Researcher: The target is a DUF1330 domain-containing protein from Campylobacterales: MEKYTVVIEGTFNDNKMQSEEFAQYSKRSNANGEAHGGIVKNKFMIEGNLTQSNTPHFVILIEFPSKDAAKKAFSSEEYLSIIYLRDIIFKDVKILLPK

The starting binder is a nanobody: QVQLVESGGGLVQAGGSLRLSCAASESTSDFIAMGWFRQAPGPEREFVATIARKGGSTYYRNSVKGRFTISRDNAKNTVYLQMNNMKPEDTAVYYCAAYRRERDDDFSVYEYWGQGTQVTVSS

Here is the predicted structure of the unmutated complex.
């Protein structure tokens, strides 16, 4: 079956990278992703941007068994139950579905 | 129209206990999660405890683990926060929150908040 990679990028709210909210979100979102077959392939903390456009603080690549599995992970009751933490932690976050 | 009403706040001595209640105007089983947040003067609102509908799993901020217990009574449509061994740093306005999914394929939720209840812990 054809594997599918989701691209996540985002920017933290001030002082949230080492916050307990982020630690909880990370733990619960990772467990949910793994339950749907997700594997973190790359995690990049962004040092800079060679253009003047918006620069995320991080980019994460998560590989799933299928596009459907990825969409189910991010619409699961488990994931939806932690969106309140996501909103506290991130100034901006995108969960991108590549072609 | 969802309404959440907190009660049980007040003044307590350090080391004492207090129980907060959050009464919902709709069935608490309709929310995928409910929880407590707090806001002290100056700092941003912070997570304290949540309880998930699925499995009834509870989650706590580290500084309250072992001291605070969140519980749910669906017969009374109420969520509780039992706060034991309270410390001055627990002083804040405590807010109840609830989260509801409208559609099975949604990637977002509706969130509802109470008006808050003041908790003050004196030395």
């Amino acid at each position: 079956m054809e594997k599918y990679t989701v691209v996540i990028e985002g920017t933290f709210n001030d002082n949230k990278m080492q916050s307990e909210e982020f630690a909880q979100y990370s733990k619960r979102s990772n467990a949910n992703g793994e339950a749907h077959g997700g594997i973190v392939k790359n995690k990049f903390m962004i040092e800079g941007n060679l253009t003047q456009s918006n620069t995320p603080h991080f980019v994460i690549l998560i590989e799933f068994p299928s596009k459907d599995a990825a969409k189910k992970a991010f619409s699961s009751e488990e994931y939806l139950s932690i969106i309140y933490l996501r909103d506290i932690i991130f100034k901006d976050v995108k969960i991108l579905l590549p072609k | 129209q969802v309404q959440l009403v907190e009660s049980g706040g007040g003044l307590v001595q350090a080391g004492g206990s207090l129980r907060l209640s959050c009464a919902a105007s709709e069935s608490t089983s309709d929310f995928i999660a409910m929880g407590w947040f707090r806001q002290a003067p100056g700092p941003e609102r912070e997570f304290v405890a949540t309880i998930a509908r699925k499995g009834g799993s509870t989650y706590y901020r580290n500084s309250v683990k072992g001291r605070f217990t969140i519980s749910r009574d669906n017969a009374k449509n109420t969520v509780y926060l039992q706060m034991n061994n309270m410390k001055p740093e627990d002083t804040a306005v405590y807010y109840c929150a609830a989260y509801r999914r409208e559609r099975d394929d949604d990637f977002s939720v509706y969130e509802y908040w109470g008006q808050g209840t003041q908790v003050t812990v004196s030395s």

Modeller: All structures and binding effects here are computed predictions, not experimental measurements.

Researcher: Numbering sequentially along each chain, does Tyr59→Asp/Arg101→His/Phe107→Val/Val109→Ile make this nanobody a better binder?

Modeller: No, it is predicted to be far worse. In the starting design, our template, Tyr59 lies against target Arg28, Arg101 hydrogen-bonds to the backbone of target Ser75, and Phe107 covers target Lys71, Phe74 and Ser75. Shortening all three may strip away contact, but the variant has no reliable pose to show it.

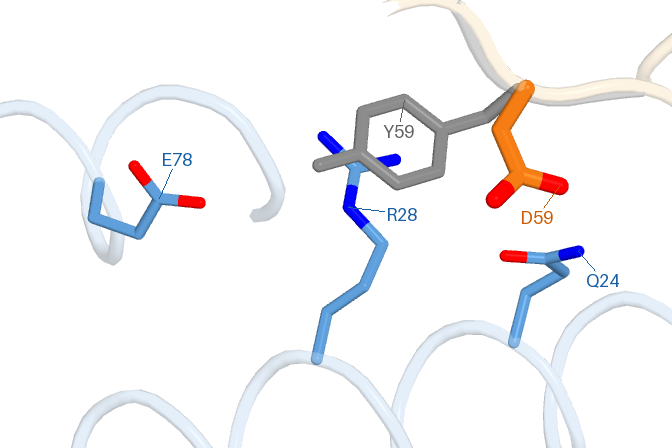
Binder Tyr59→Asp on the template's pose, with the old side chain gray, the new one orange, and target Gln24, Arg28 and Glu78 blue. In every panel, a dashed line is a polar contact in that particular model; a bond that most other predictions lack is treated as absent in the text.

Researcher: How does Arg53→Asn/Lys54→Asn/Phe107→Ile alter the way the binder recognises the target?

Modeller: Predicted recognition worsens sharply. In the template's CDR2, Arg53 forms a salt bridge with target Glu77, which Lys54 grazes. The new contacts are uncertain, but asparagines remove both positive charges beside that acid, and isoleucine lacks phenylalanine's broad ring.

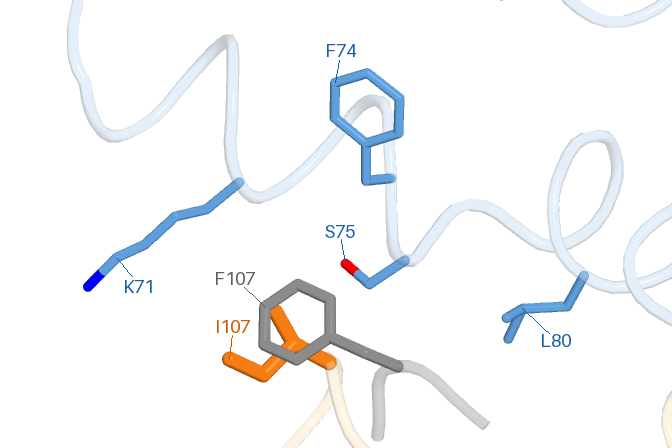
Binder Phe107→Ile with target Lys71, Phe74, Ser75 and Leu80.

Researcher: Tell me whether Tyr59→His/Tyr99→Pro/Asp106→Ser/Val109→Thr affects how the binder binds.

Modeller: It seems to: modelled binding weakens greatly, leaving no dependable pose. The template's CDR3 rests Tyr99 on target Tyr84 and Val109 on target Leu80. Proline removes an aromatic ring and could distort the loop's base, while threonine brings a hydroxyl to a greasy contact.

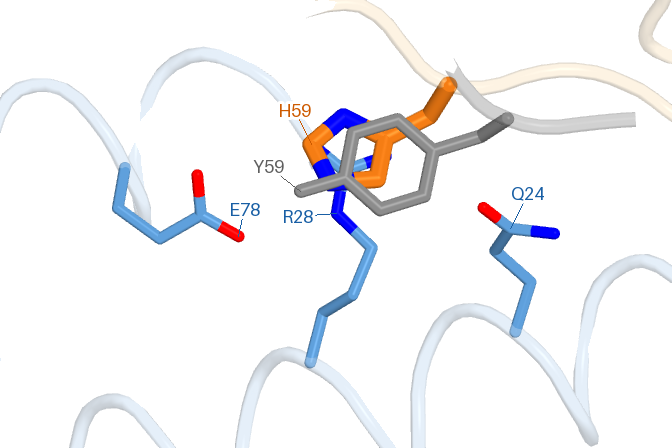
Binder Tyr59→His with target Gln24, Arg28 and Glu78.

Researcher: Would ordering Thr50→Asp/Arg53→Ile/Asp105→Tyr/Phe107→Leu give me a better binder than I have now?

Modeller: No, a far worse one is expected. Template Thr50 both touches and hydrogen-bonds to target Tyr84. Aspartate might bury a charge there, and isoleucine at binder position 53 cannot form a salt bridge with target Glu77. With the variant's placement unresolved, these remain inferences.

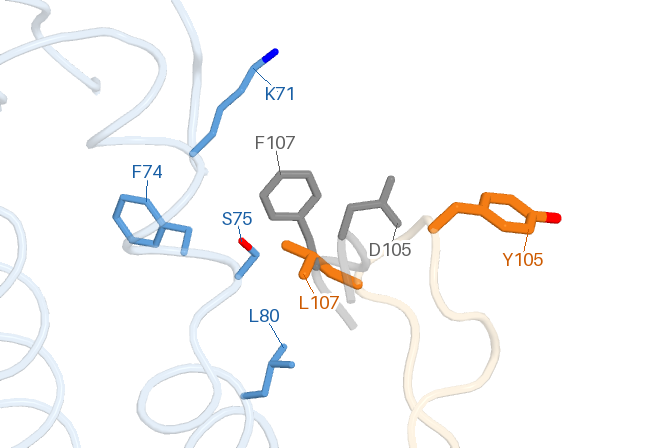
Binder Phe107→Leu/Asp105→Tyr with target Lys71, Phe74, Ser75 and Leu80.

Researcher: Tell me if Ala33→Leu/Asp104→Ser/Asp105→Ile/Val109→Lys compromises binding.

Modeller: Yes, predicted binding is severely compromised. The template's small Ala33, in CDR1, sits against target Ser81, while both aspartates only skim target Ser75. No trustworthy pose emerges, but leucine may crowd that close fit, and lysine would put a charge beside hydrophobic target Leu80.

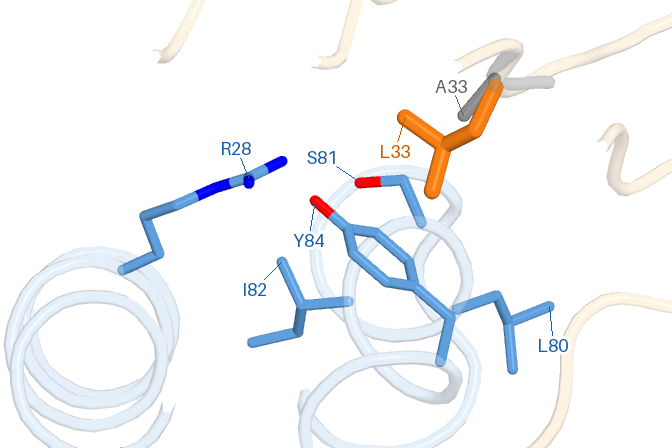
Binder Ala33→Leu on the template's pose, with target Leu80, Ser81 and Tyr84.

Researcher: Does Thr50→Phe/Arg53→Asn/Tyr59→Gln make this a better binder?

Modeller: No, it is predicted to be much worse, with no clear binding position. These CDR2 edits remove the hydroxyl that bonds to target Tyr84, the charge paired with target Glu77 and the ring against target Arg28. Any of those losses could matter, as could phenylalanine's bulk.

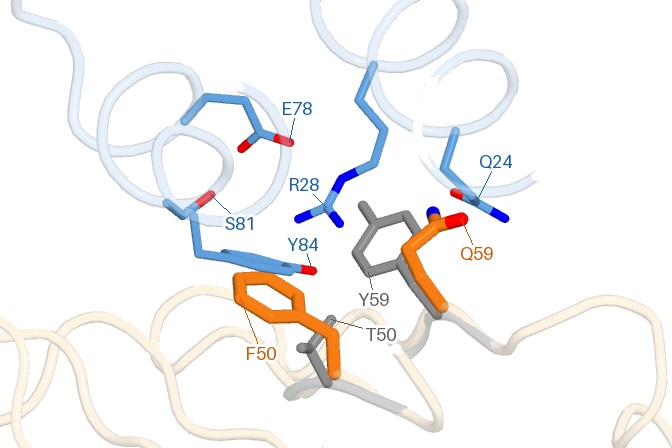
Binder Thr50→Phe/Tyr59→Gln on the template's pose, with target Arg28, Ser81 and Tyr84.

Researcher: How does Ile32→Thr/Arg53→Leu/Tyr59→Phe/Arg101→Ala alter recognition?

Modeller: Computed recognition becomes far worse. Template Ile32 leans on target Glu77 and Leu80, and threonine makes it more polar. Replacing the arginines also forfeits their bonds to target Glu77 and Ser75. Without a settled pose, I cannot say whether the conservative change at binder position 59 contributes.

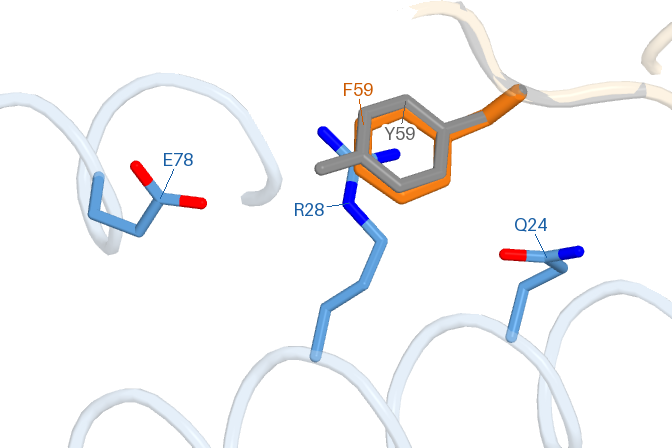
Binder Tyr59→Phe on the template's pose, with target Gln24, Arg28 and Glu78.

Researcher: Tell me whether Ile32→Tyr/Arg101→Thr/Asp105→Asn/Asp106→Asn affects binding.

Modeller: It seems to: predicted binding weakens drastically, and the new contacts are unresolved. Tyrosine may be too large for the space beside target Glu77 and Leu80, and threonine is probably too short to reach target Ser75 as arginine does. The binder's two aspartates make only glancing contact in the template.

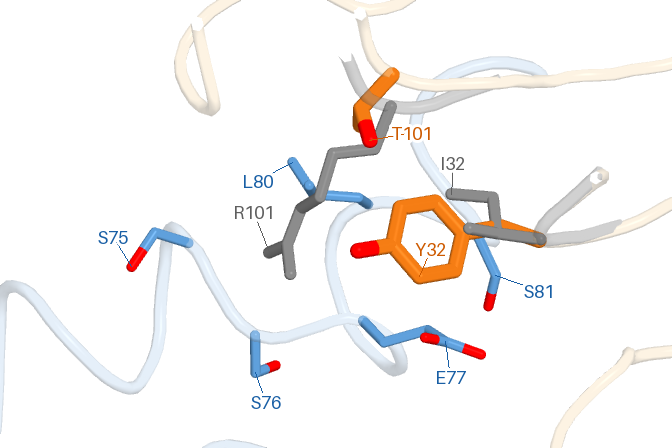
Binder Ile32→Tyr/Arg101→Thr on the template's pose, with target Ser75, Glu77 and Leu80.

Researcher: Would ordering Asp30→Arg/Ile32→Val/Tyr99→Phe give me a better binder?

Modeller: Yes, a better one is predicted, and it becomes the template. Binder Val32 keeps isoleucine's contacts with target Glu77 and Leu80, and Phe99 still meets target Tyr84, suggesting the lost hydroxyl is dispensable. Binder position 30 has no stable contact before or after. Elsewhere, binder Phe47 gains packing against target Gln24, and binder Lys54 against target Glu77. Trimming may let the surfaces settle closer, though no single edit can take the credit.

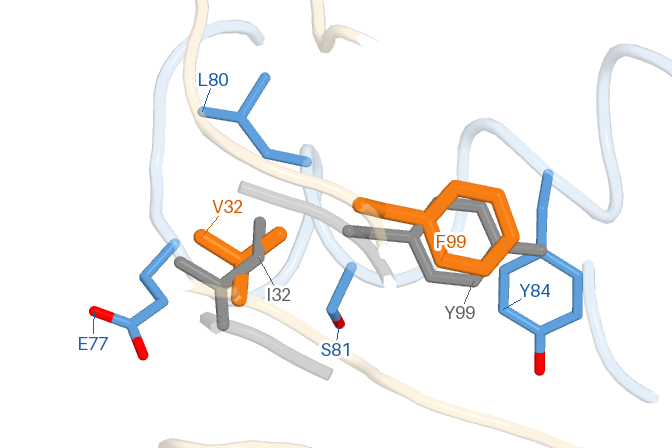
Binder Ile32→Val/Tyr99→Phe with target Glu77, Leu80, Ser81 and Tyr84.

Researcher: Tell me if Ala33→Tyr/Phe107→Met compromises binding.

Modeller: Yes, modelled binding suffers badly. Binder Tyr33 keeps target Ser81 and adds Tyr84, but Met107 loses target Phe74 while retaining Lys71 and Ser75. Binder Lys54 also loses its packing and backbone hydrogen bond with target Glu77, and binder Val109 leaves target Ile83. The tyrosine may gain its contact by wedging the surfaces apart.

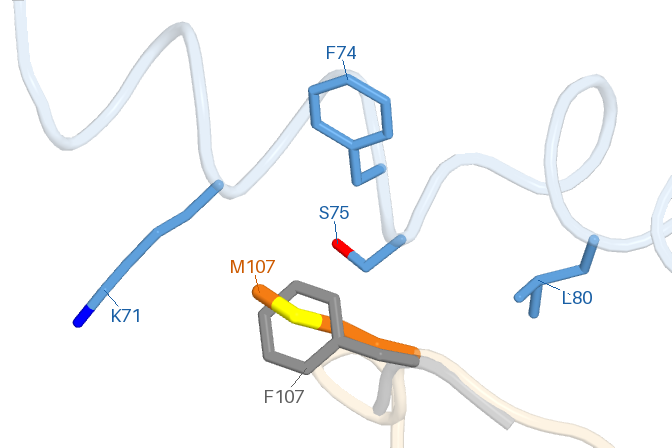
Binder Phe107→Met with target Lys71, Phe74, Ser75 and Leu80.

Researcher: Does Arg103→Pro/Ser108→Gly make this a better binder?

Modeller: No, it is predicted to be about the same, so the template stays. Binder position 103 has no lasting target contact as either residue, and 108 only brushes target Leu80 and Ile83 either way. These CDR3 side chains seem to contribute little.

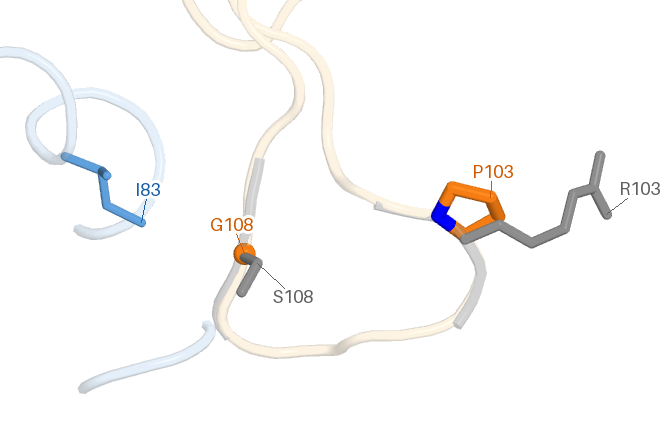
Binder Ser108→Gly/Arg103→Pro with target Ile83.

Researcher: How does Ala33→Ser/Thr50→Gln alter recognition?

Modeller: Predicted recognition worsens greatly. Binder Ser33 still touches target Ser81. Binder Gln50 stays against target Tyr84 but trades the hydrogen bond to it for bonds to target Arg28 and the Ser81 backbone. Again, binder Lys54 and Val109 lose their hold on target Glu77 and Ile83, respectively. New hydrogen bonds apparently cannot make up for a disturbed fit.

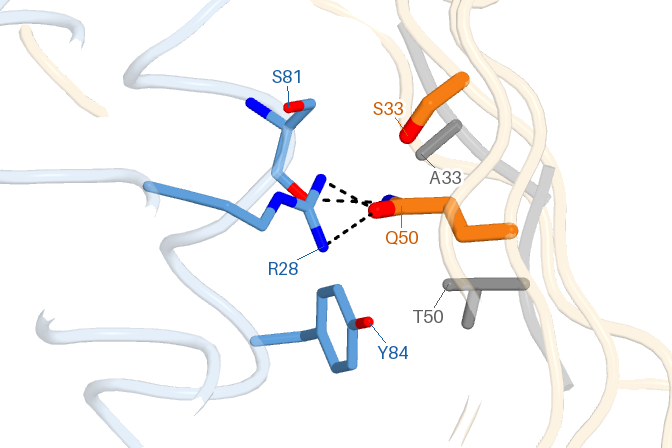
Binder Thr50→Gln/Ala33→Ser with target Arg28, Ser81 and Tyr84.

Researcher: Tell me whether Phe99→Ala/Arg101→Trp affects binding.

Modeller: It seems to: computed binding is far weaker, with no convincing pose. Alanine probably leaves a gap where the ring meets target Tyr84, and rigid tryptophan is unlikely to copy arginine's reach along target Leu80 to the Ser75 backbone.

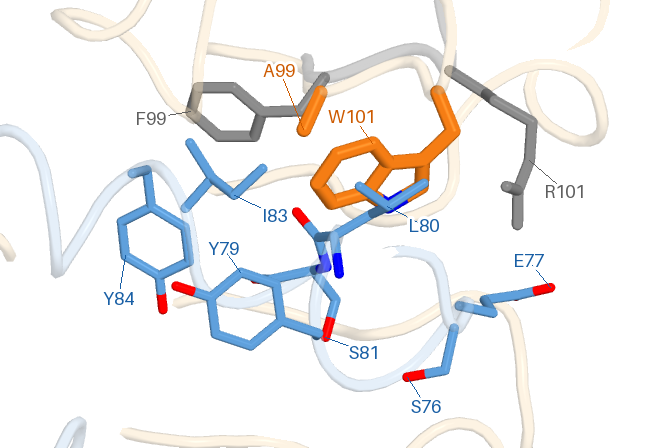
Binder Arg101→Trp/Phe99→Ala on the template's pose, with target Glu77, Leu80 and Tyr84.

Researcher: Would ordering Asp105→Asn/Asp106→Pro give me a better binder than I have now?

Modeller: Yes, a better one is expected, and both edits join the template. Binder position 105 has no steady contact either way. Binder Pro106 skims target Ser75 and Leu80 as aspartate does, and now Phe74 too. Such light contacts do not explain the gain; proline may stiffen the loop beside binder Phe107, or shedding negative charge may help.

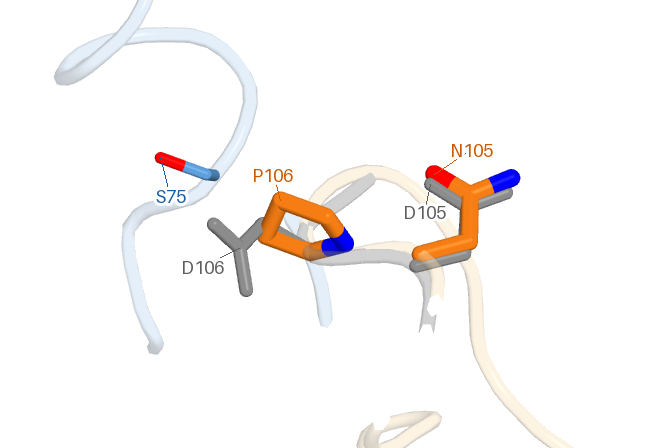
Binder Asp106→Pro/Asp105→Asn with target Ser75.

Researcher: Tell me if Ala33→Val/Ala52→Pro/Gly56→Asp/Arg100→Glu compromises binding.

Modeller: It doesn't; it strengthens predicted binding, and this variant becomes the template. Binder Val33 keeps the contact with target Ser81, and Pro52 newly grazes target Arg28 and Ser81, while binder positions 56 and 100 still lack stable contacts. Binder Arg61 gains a salt bridge with target Glu20, although Lys54 loses its backbone hydrogen bond to target Glu77. A little nonpolar bulk may fill space around target Ser81, but the edits' effects cannot be separated.

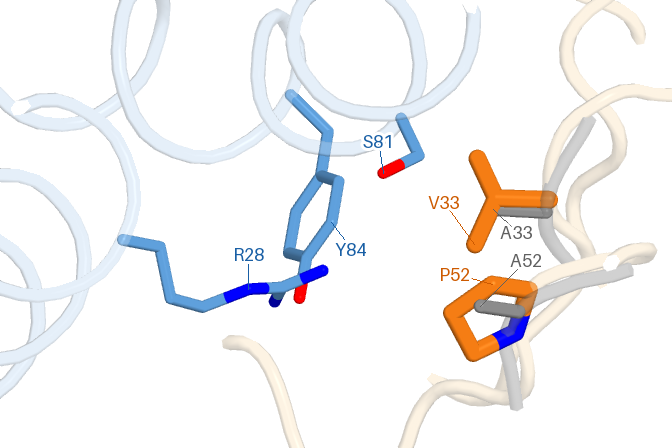
Binder Ala33→Val/Ala52→Pro with target Arg28, Ser81 and Tyr84.

Researcher: Does Val32→Thr/Tyr59→Thr/Phe99→Glu/Phe107→Lys make this a better binder?

Modeller: No, it is predicted to be far worse and cannot be placed reliably. The template's rings against target Arg28, Tyr84 and Phe74 all disappear. The latter two become charged side chains, which are probably costly to shield from water against aromatic partners.

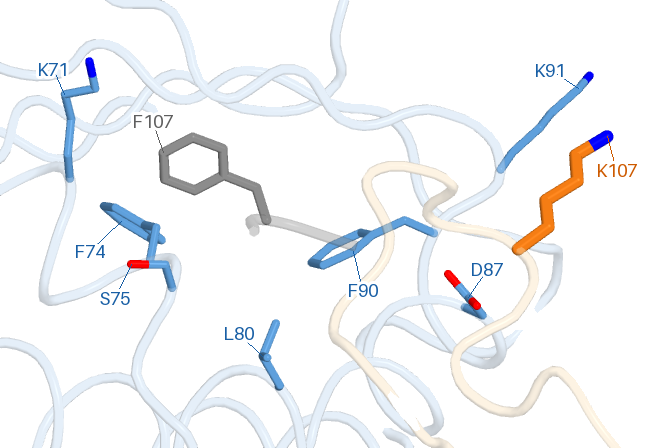
Binder Phe107→Lys on the template's pose, with target Lys71, Phe74 and Ser75.

Researcher: How does Val33→Tyr/Arg101→Tyr/Pro106→Tyr/Val109→Phe alter recognition?

Modeller: Modelled recognition worsens severely. The template fits compact Val33 against target Ser81 and Val109 against target Leu80 and Ile83. Large rings may overfill those spaces, and arginine's bond to target Ser75 is probably lost, though there is no firm pose to confirm this.

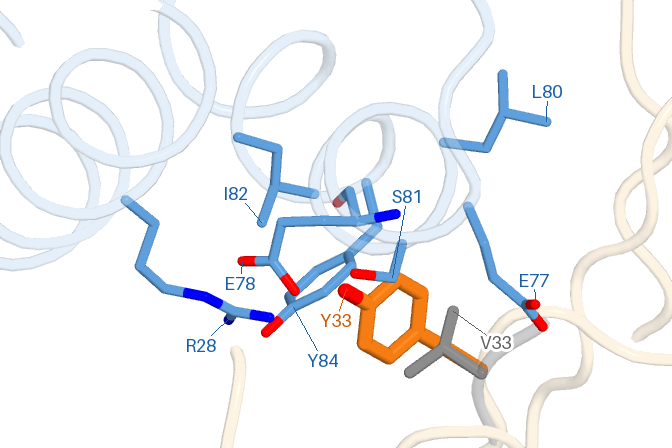
Binder Val33→Tyr on the template's pose, with target Leu80, Ser81 and Tyr84.

Researcher: Which design is best overall?

Modeller: The template carrying Asp30→Arg/Ile32→Val/Ala33→Val/Ala52→Pro/Gly56→Asp/Tyr99→Phe/Arg100→Glu/Asp105→Asn/Asp106→Pro is predicted to be far better than the start, with a confidently modelled interface.

Its sequence is: QVQLVESGGGLVQAGGSLRLSCAASESTSRFVVMGWFRQAPGPEREFVATIPRKGDSTYYRNSVKGRFTISRDNAKNTVYLQMNNMKPEDTAVYYCAAFERERDNPFSVYEYWGQGTQVTVSS

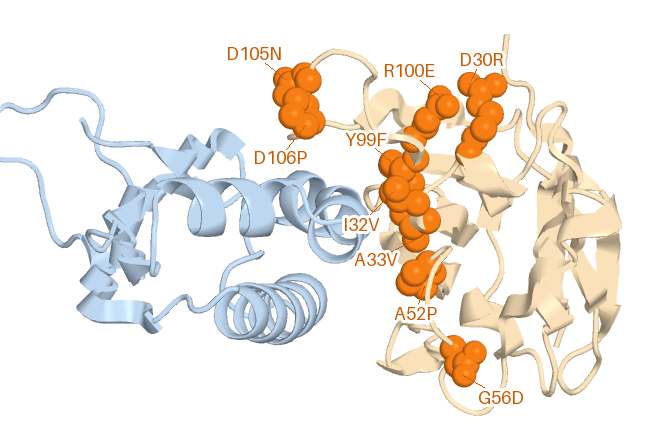
The final complex, with the target pale blue, the binder pale orange and side chains that differ from the start as orange spheres.

Researcher: What does this target want from a binder?

Modeller: The predictions favor a close fit along the largely helical stretch from target Lys71 to Leu85. Around target Tyr84, that means an aromatic ring at binder position 99, the small hydrogen-bonding Thr50, and framework Phe37 and Phe47. Compact nonpolar residues at binder positions 32, 33 and 109 suit target Leu80, Ser81 and Ile83, while binder Phe107 and Tyr59 lay rings against target Phe74 and Arg28, respectively.

The favored design also pairs binder Arg53 and Lys54 with target Glu77, and binder Arg101 with the target's Ser75 backbone. Framework Arg61 bridges to target Glu20 and Glu21, and framework Glu44 to target Lys16, though no variant tests them.

Because the edits come in groups, each position's preference is an inference. The predictions favor modest size adjustments and changes at the interface's edge, including prolines at binder positions 52 and 106. They disfavor removing the contacting rings or arginines, putting charges on nonpolar contacts, and forcing bulky side chains into binder positions 32, 33, 50 or 109.